Target, the bacterial small ribosomal subunit protein bS16: MAVKIRLKRMGSKRNPFYRIVVADSRSPRDGRSIEQIGTYNPVVNPVEVKIDEEKALDWMSKGAKPSDTVRNLFSNEGIMKKFHEQKNSK

Starting nanobody: DVQLVESGGGLVQPGGSLRLSCAASGRPISTLVMGWFRQAPGKAREFVVAIDILGVTKDAVSLEGRFTISRDNAKNTVYLQINSLRPEDTAVYYCASVAIKSGVSLDSESDYDYWGQGTLVTVSS

The two are predicted to dock like this:
């Protein structure tokens, strides 16, 4: 497995903001992400979770593995259910 | 299915401190927003404090920081530390939880899916 989907912390200590990114776990030493597919803003109210569902499903279909936290966000937004349904129907 | 059980309520004197516990089962609290609400006699239930899946907290401004939420993921338990207790803090305190998703308001009781039975805190006059 070479590709993961994880949170990348942005913003300040008092005002955190997270990007949901696809990264190659074997990437160059600079650690650049391949693509941003969403955001999580925990400090606004109501909370803001934005995920490009088509990209998330596509990357996972190619074997990308979400971290535990990303998988929880995907599950709560219904994306993991859609992924499993697509996988089972193929 | 999540079950929440509060404990630690009781009678306390003004100026004192108290720590409430909320033991969760059914799901890891690391996957949930955990919140505390309270209901004083004859009043609507009101938001106290909440903590999200990444440990980011939100508290009611009117409570002036006297209420602190913390959690222990290994024990699947959240805590409410109440300091500088006042008679108006007398209430039943409820633990609540909800899965994080877009549009959830951490301070809105209608957005929380799971609730404990409550624990009574009485601050003597």
């Amino acid at each position: 497995m070479a590709v993961k989907i994880r949170l990348k912390r942005m913003g300040s200590k008092r005002n955190p903001f997270y990007r949901i990114v696809v990264a190659d776990s074997r990437s160059p030493r600079d650690g650049r992400s391949i693509e941003q597919i969403g955001t999580y803003n925990p400090v606004v109210n109501p909370v803001e979770v934005k995920i490009d569902e088509e990209k998330a499903l596509d990357w996972m279909s190619k074997g990308a593995k979400p971290s535990d936290t990303v998988r929880n966000l995907f599950s709560n937004e219904g994306i993991m259910k859609k992924f499993h349904e697509q996988k089972n129907s193929k | 299915d999540v079950q929440l059980v509060e404990s630690g309520g009781g009678l306390v004197q003004p100026g004192g401190s108290l720590r409430l516990s909320c033991a969760a089962s059914g799901r890891p609290i690391s996957t949930l927003v955990m919140g505390w609400f309270r209901q004083a006699p004859g009043k609507a239930r009101e938001f106290v404090v909440a903590i999200d899946i990444l440990g980011v907290t939100k508290d009611a401004v009117s409570l002036e920081g006297r209420f602190t939420i913390s959690r222990d993921n290994a024990k699947n338990t959240v805590y409410l530390q109440i300091n500088s207790l006042r008679p108006e803090d007398t209430a039943v305190y409820y633990c609540a939880s909800v899965a994080i998703k877009s549009g959830v308001s951490l301070d809105s009781e209608s957005d929380y899916d799971y609730w404990g039975q409550g624990t009574l805190v009485t601050v003597s006059s």

The site on the target combines helical residues (D68, T69, N72, L73, N76, E77), strand residues (L7, P16, Y18, Y40, E48, V49, K50) and loop residues (P42, V43, N45, P46, V47). The nanobody reaches it with all three CDR loops. Numbering is sequential along each chain, not by an antibody scheme.

All structures here, and all verdicts on whether binding rises, falls or holds, are computed rather than measured. Each trial is compared with the parent sequence, meaning the best design up to that point.

The binder's A99, in CDR3, only grazes the target's N76. What does A99L do?

Prediction: The replacement is expected to hurt, and the variant cannot be placed reliably on the target. Alanine makes little contact to lose, so the contacts do not explain the result.

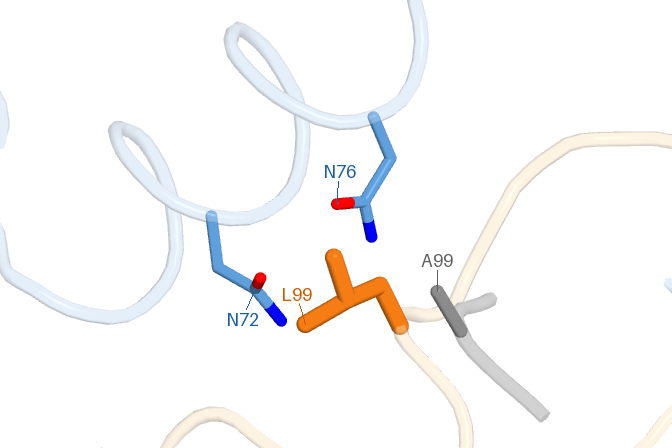
A99L beside the target's N72 and N76, with the old side chain gray, the new one orange and target residues blue. The close-ups each come from a single predicted structure, whose polar contacts are dashed; some don't hold up in repeat predictions, and the text doesn't count them.

S105, also in CDR3, lies lightly against the target's N45 and P46. How does S105W fare?

Prediction: It ranks worse, with no dependable bound structure. Tryptophan can stack on proline, but its rigid double ring may be hard to accommodate beside this loop.

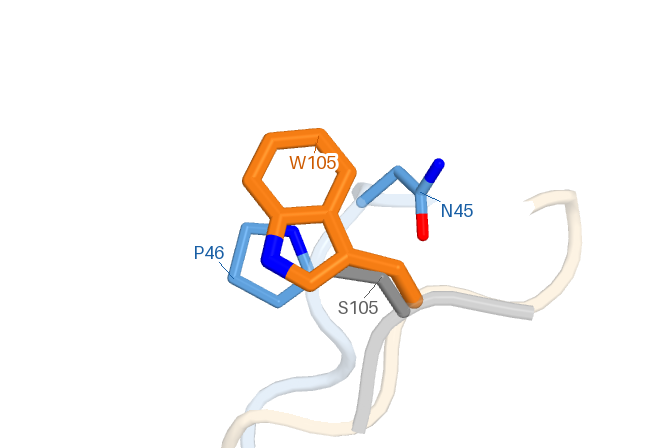
S105W with the target's N45 and P46.

The binder's L54, in CDR2, nestles among the target's L7, Y18, Y40 and T69, while G103 in CDR3 forms a backbone-to-backbone hydrogen bond with the target's V47. What follows from L54D with G103Q?

Prediction: The pair is predicted to be deleterious, and the binding mode becomes uncertain. Aspartate puts a charge into a largely nonpolar patch, and glutamine may disfavor a backbone shape that glycine allows. Either could be responsible.

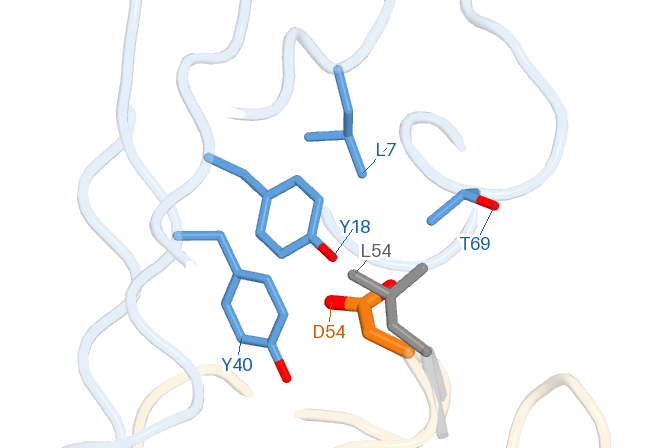
L54D, overlaid on the parent's pose, with the target's L7, Y18, Y40 and T69.

S102 in CDR3 rests on the target's V49 and hydrogen-bonds through its backbone to the target's E77. What is the effect of S102V?

Prediction: This is a predicted loss, with no clear docking arrangement. Although valine seems a natural partner for V49, it branches close to the backbone and cannot hydrogen-bond with its side chain, which may suit this spot poorly.

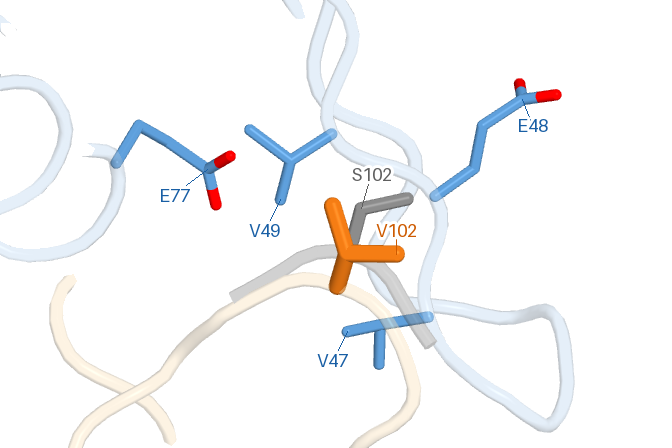
S102V with the target's V47, E48, V49 and E77.

The binder's D52, in CDR2, hydrogen-bonds to the target's Y40. In CDR3, S102 meets the target's V49 and E77, S105 skims N45 and P46, and L106 leans on V47 while its backbone bonds to N45. What happens with D52L, S102N, S105Y and L106K together?

Prediction: The variant is predicted to bind more weakly, and its position on the target is unresolved. Leucine cannot keep the side-chain bond to Y40, and lysine brings a charge next to V47, but the trial singles out no replacement.

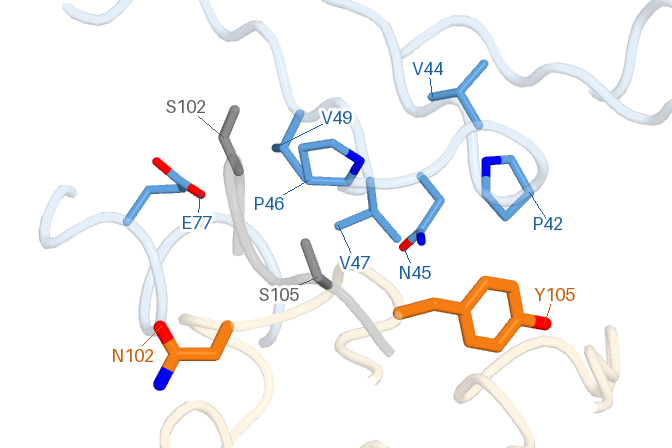
S102N and S105Y, overlaid on the parent's pose, near the target's N45, P46, V47, V49 and E77.

D52 supplies that bond to the target's Y40, whereas K101 in CDR3 merely brushes the target's V47, V49, N76 and E77. How do D52G and K101G compare with the parent sequence?

Prediction: They rank worse and yield no trustworthy model of the complex. The missing aspartate is one plausible cause, and the extra flexibility that glycine gives both loops is another.

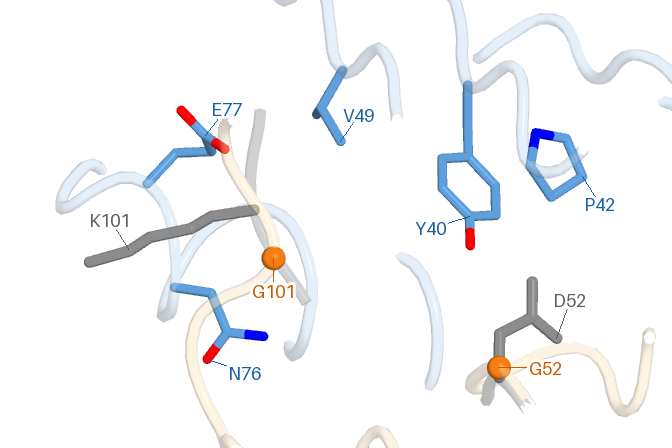
K101G and D52G, overlaid on the parent's pose, with the target's Y40, P42, V49, N76 and E77.

The binder's S102 lies on the target's V49, with its backbone bonded to E77. What does S102N do alone?

Prediction: It brings a large predicted gain. N102 keeps both contacts and adds a hydrogen bond to the backbone of V49. The amide reaches farther than serine's hydroxyl and probably satisfies an exposed backbone group on the target strand, which valine could not do. The other replacements in the earlier combination appear to have masked this benefit. S102N joins the parent sequence.

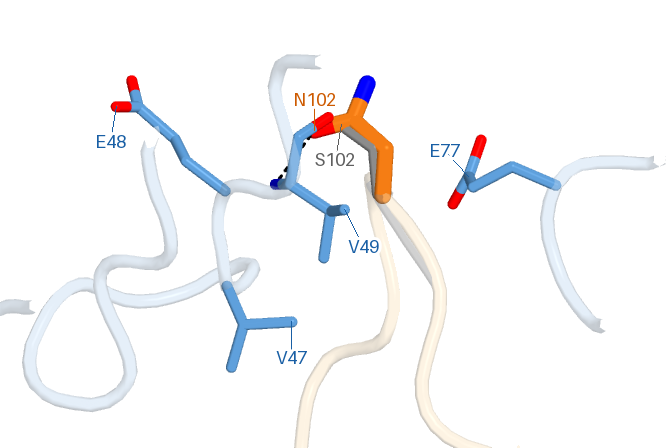
S102N with the target's V47, E48, V49 and E77.

In the new parent sequence, the binder's S105 hydrogen-bonds to the target's N45. What comes of S105E?

Prediction: The replacement is predicted to be neutral. E105 gives up the bond to N45 and lies against the target's P46, so one modest contact may offset another. The parent sequence keeps serine.

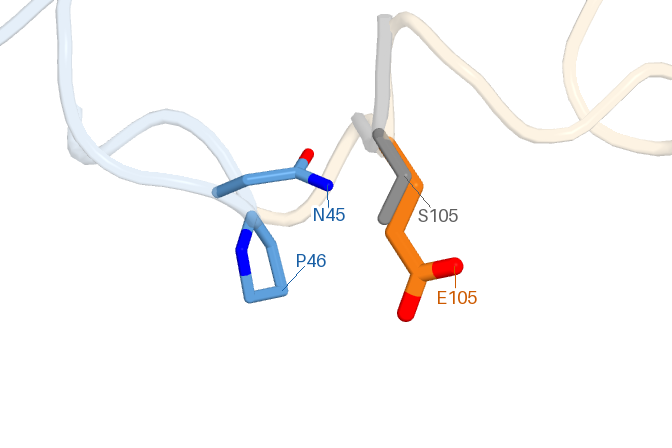
S105E with the target's N45 and P46.

The binder's L54 occupies the patch formed by the target's L7, Y18, Y40 and T69. What is the outcome of L54W?

Prediction: It is expected to hurt badly, and no reliable complex emerges. Tryptophan is hydrophobic too, but much larger and flatter than leucine. The patch probably selects for shape as well as nonpolar character.

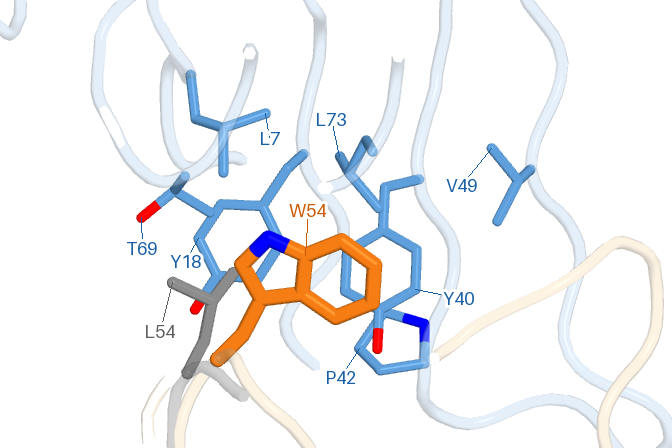
L54W, overlaid on the parent's pose, among target residues including L7, Y18, Y40 and T69.

L54 sits in that same patch, and the binder's N102 bonds to the target's V49 backbone and to E77. How does L54F with N102H fare?

Prediction: The pair ranks far worse, leaving the binding mode in doubt. Phenylalanine may share tryptophan's poor fit, and histidine's ring may not reproduce the geometry of the asparagine bond. Their effects cannot be separated.

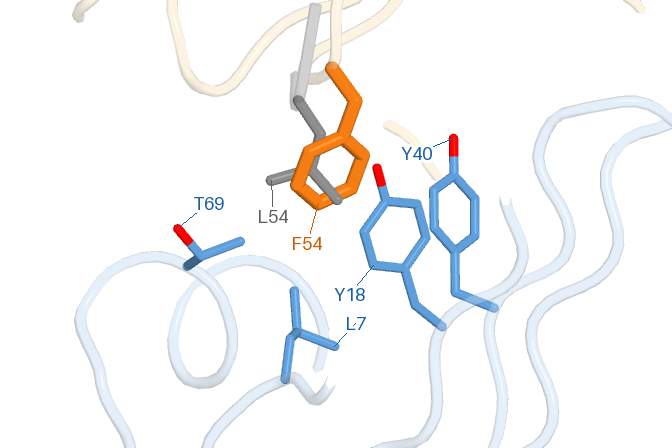
L54F with the target's L7, Y18, Y40 and T69.

The binder's T31, in CDR1, touches the target's N72. I100 in CDR3 rests on the target's Y40 and V47, with a backbone bond to N76, and L54 and N102 hold the contacts just described. What do T31S, L54A, I100L and N102S do together?

Prediction: They give a large predicted loss and no settled placement. Restoring serine at 102 undoes a replacement that helps by itself, and alanine at 54 probably leaves the nonpolar patch underfilled. The parts played by T31S and I100L are unknown.

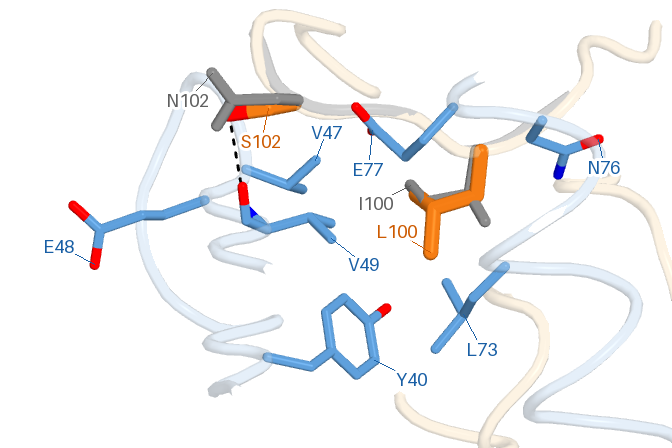
I100L and N102S near the target's Y40, V47, V49, N76 and E77.

The hydroxyl-bearing S105 of the binder hydrogen-bonds to the target's N45. What is the effect of S105D?

Prediction: It is predicted to be strongly deleterious, and the complex can no longer be modelled with confidence. Charge alone is an unlikely cause, since glutamate is tolerated. Aspartate holds its charge closer to the backbone, which might disturb the loop, but the contacts do not settle the matter.

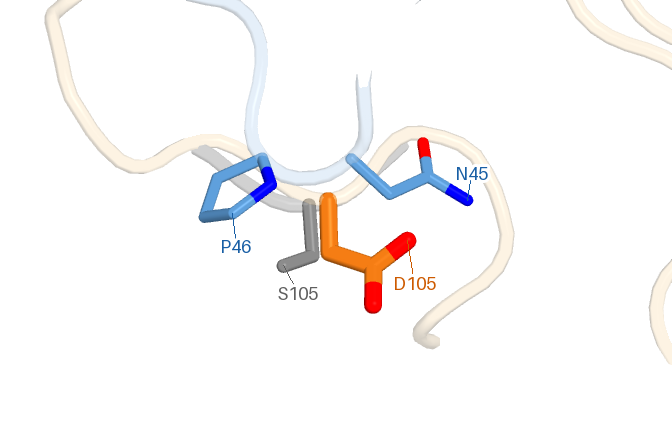
S105D with the target's N45 and P46.

The binder's T31 meets the target's N72, and I100 contacts Y40, V47 and, through its backbone, N76. What follows from T31H with I100V?

Prediction: The variant is predicted to bind more tightly. H31 stays against N72, gains a backbone hydrogen bond to it, and also bonds to the target's D68. V100 lets go of V47 but keeps Y40 and N76. Elsewhere, the binder's I53 picks up Y40 and the L106 backbone bonds to N45, while S105 loses its bond to N45. Histidine's reach to an acidic partner is an appealing explanation, though neither replacement is tested alone. Both are carried forward.

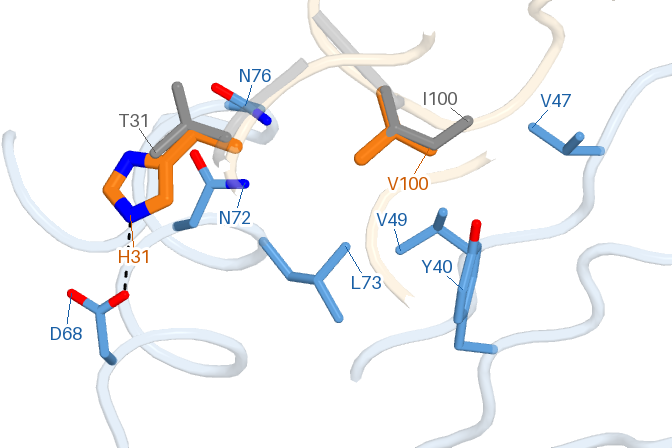
I100V and T31H near the target's Y40, V47, D68, N72 and N76.

I53 in CDR2 now lies on the target's Y40 and L73, and V100 meets Y40 and N76. The binder's L106 contacts V47 and bonds to N45, as does D107 to N45. How do I53L, V100I, L106F and D107E fare?

Prediction: The set ranks worse. L53 trades L73 for T69, and I100 regains V47. F106 keeps V47, but neither it nor E107 bonds to N45. The binder's H31 loses its backbone bond to N72, while its K58 gains contacts with the target's P42, V43 and V44. The nanobody seems to shift slightly, and the new contacts may not repay those lost.

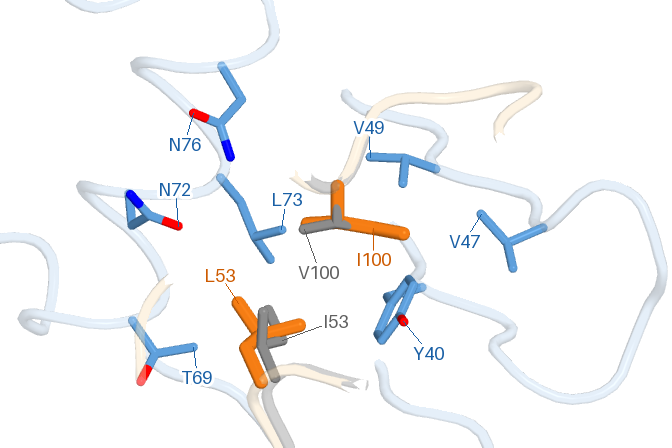
V100I and I53L near the target's Y40, V47, T69, L73 and N76.

In CDR3, V98 and S108 have no lasting contact with the target, A99 grazes N76, and L106 rests on V47 with a backbone bond to N45. What happens with V98M, A99L, L106F and S108N?

Prediction: The combination is predicted to be beneficial. F106 loses the bond to N45 but spans the target's P42 and V47, nonpolar surfaces that suit an aromatic ring. M98 and N108 make no lasting contact, and L99 still only grazes N76. The binder's K101 settles against N76 and V104 against V47, and S105 bonds to N45 as D107 ceases to.

Better CDR3 packing may explain the gain, but no single replacement can take the credit. A99L hurts the starting design and L106F also appears in the preceding trial, so context probably matters. All four enter the parent sequence.

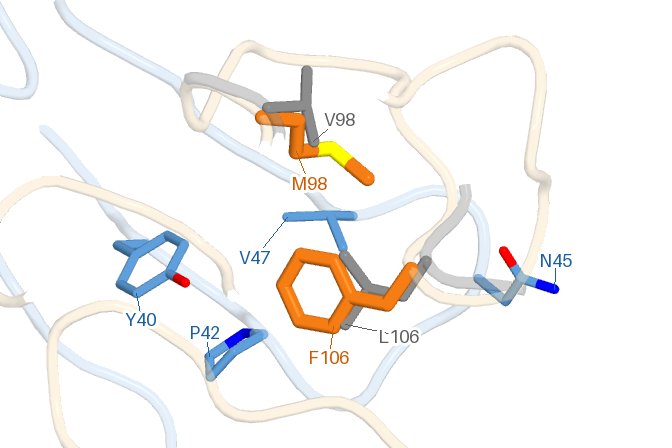
L106F and V98M with the target's Y40, P42, N45 and V47.

The binder's L54 contacts the target's L7, Y18, Y40 and T69, and N102 bonds to V49 and E77. F106 covers P42 and V47, and D107 sits loosely by N45. What do L54I, N102I, F106V and D107Q do?

Prediction: They are expected to hurt a great deal. I54 keeps only Y18 and Y40. I102 still touches V49 and bonds to E77, but loses the bond to the V49 backbone. V106 just skims N45 and V47, and Q107 drifts out of contact. The binder's K101 also leaves N76, and G103 loses its backbone bond to V47. The loss probably reflects several anchors loosening at once.

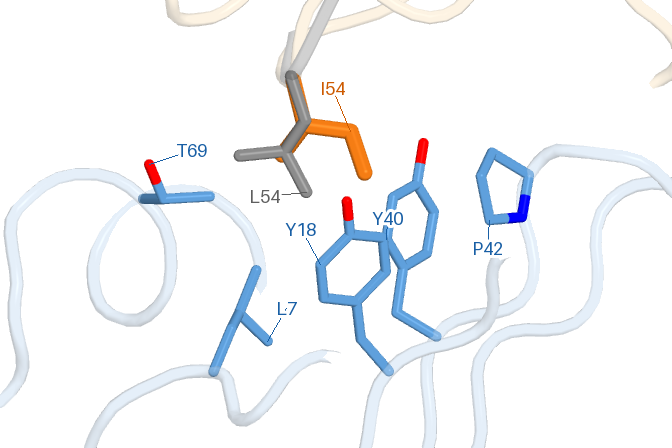
L54I with the target's L7, Y18, Y40, P42 and T69.

The best design overall carries T31H, V98M, A99L, I100V, S102N, L106F and S108N. It ranks far better than the start, and its interface is predicted with confidence.

Final nanobody: DVQLVESGGGLVQPGGSLRLSCAASGRPISHLVMGWFRQAPGKAREFVVAIDILGVTKDAVSLEGRFTISRDNAKNTVYLQINSLRPEDTAVYYCASMLVKNGVSFDNESDYDYWGQGTLVTVSS

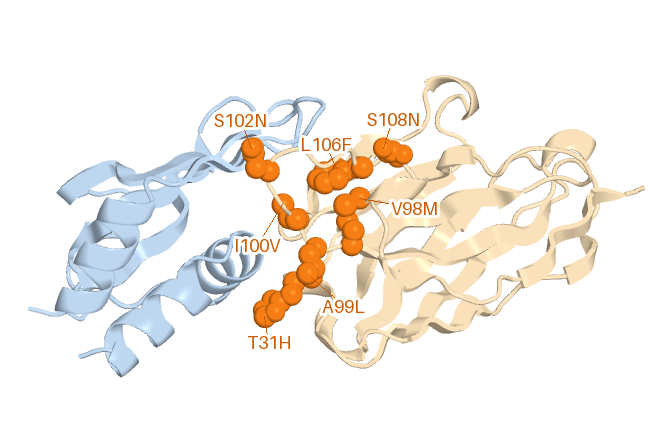
The final complex, with the target pale blue, the binder pale orange and the side chains that differ from the start as orange spheres.

What does this target want from a binder?

The predictions favor a nonpolar cluster around the target's Y40, built from the binder's I53, L54 and V100, with D52 supplying a hydrogen bond and V56 covering the target's P16 and P42. Leucine at 54 appears well matched to L7, Y18, Y40 and T69. Every variant that replaces it ranks worse, although only tryptophan is tested alone.

Along CDR3, the predictions favor hydrogen bonds to the target's backbone. Asparagine at 102, which reaches V49, gives the clearest single gain, and the backbones of G103 and V104 pair with V47. Histidine at 31, facing the target's D68 and N72, and phenylalanine at 106, over P42 and V47, are favored as parts of combinations. Position 105 accepts serine or glutamate.

The clearest choices to avoid are tryptophan at 54, valine at 102, and tryptophan or aspartate at 105. Replacing D52 or G103 also looks risky, though that evidence comes only from combined trials.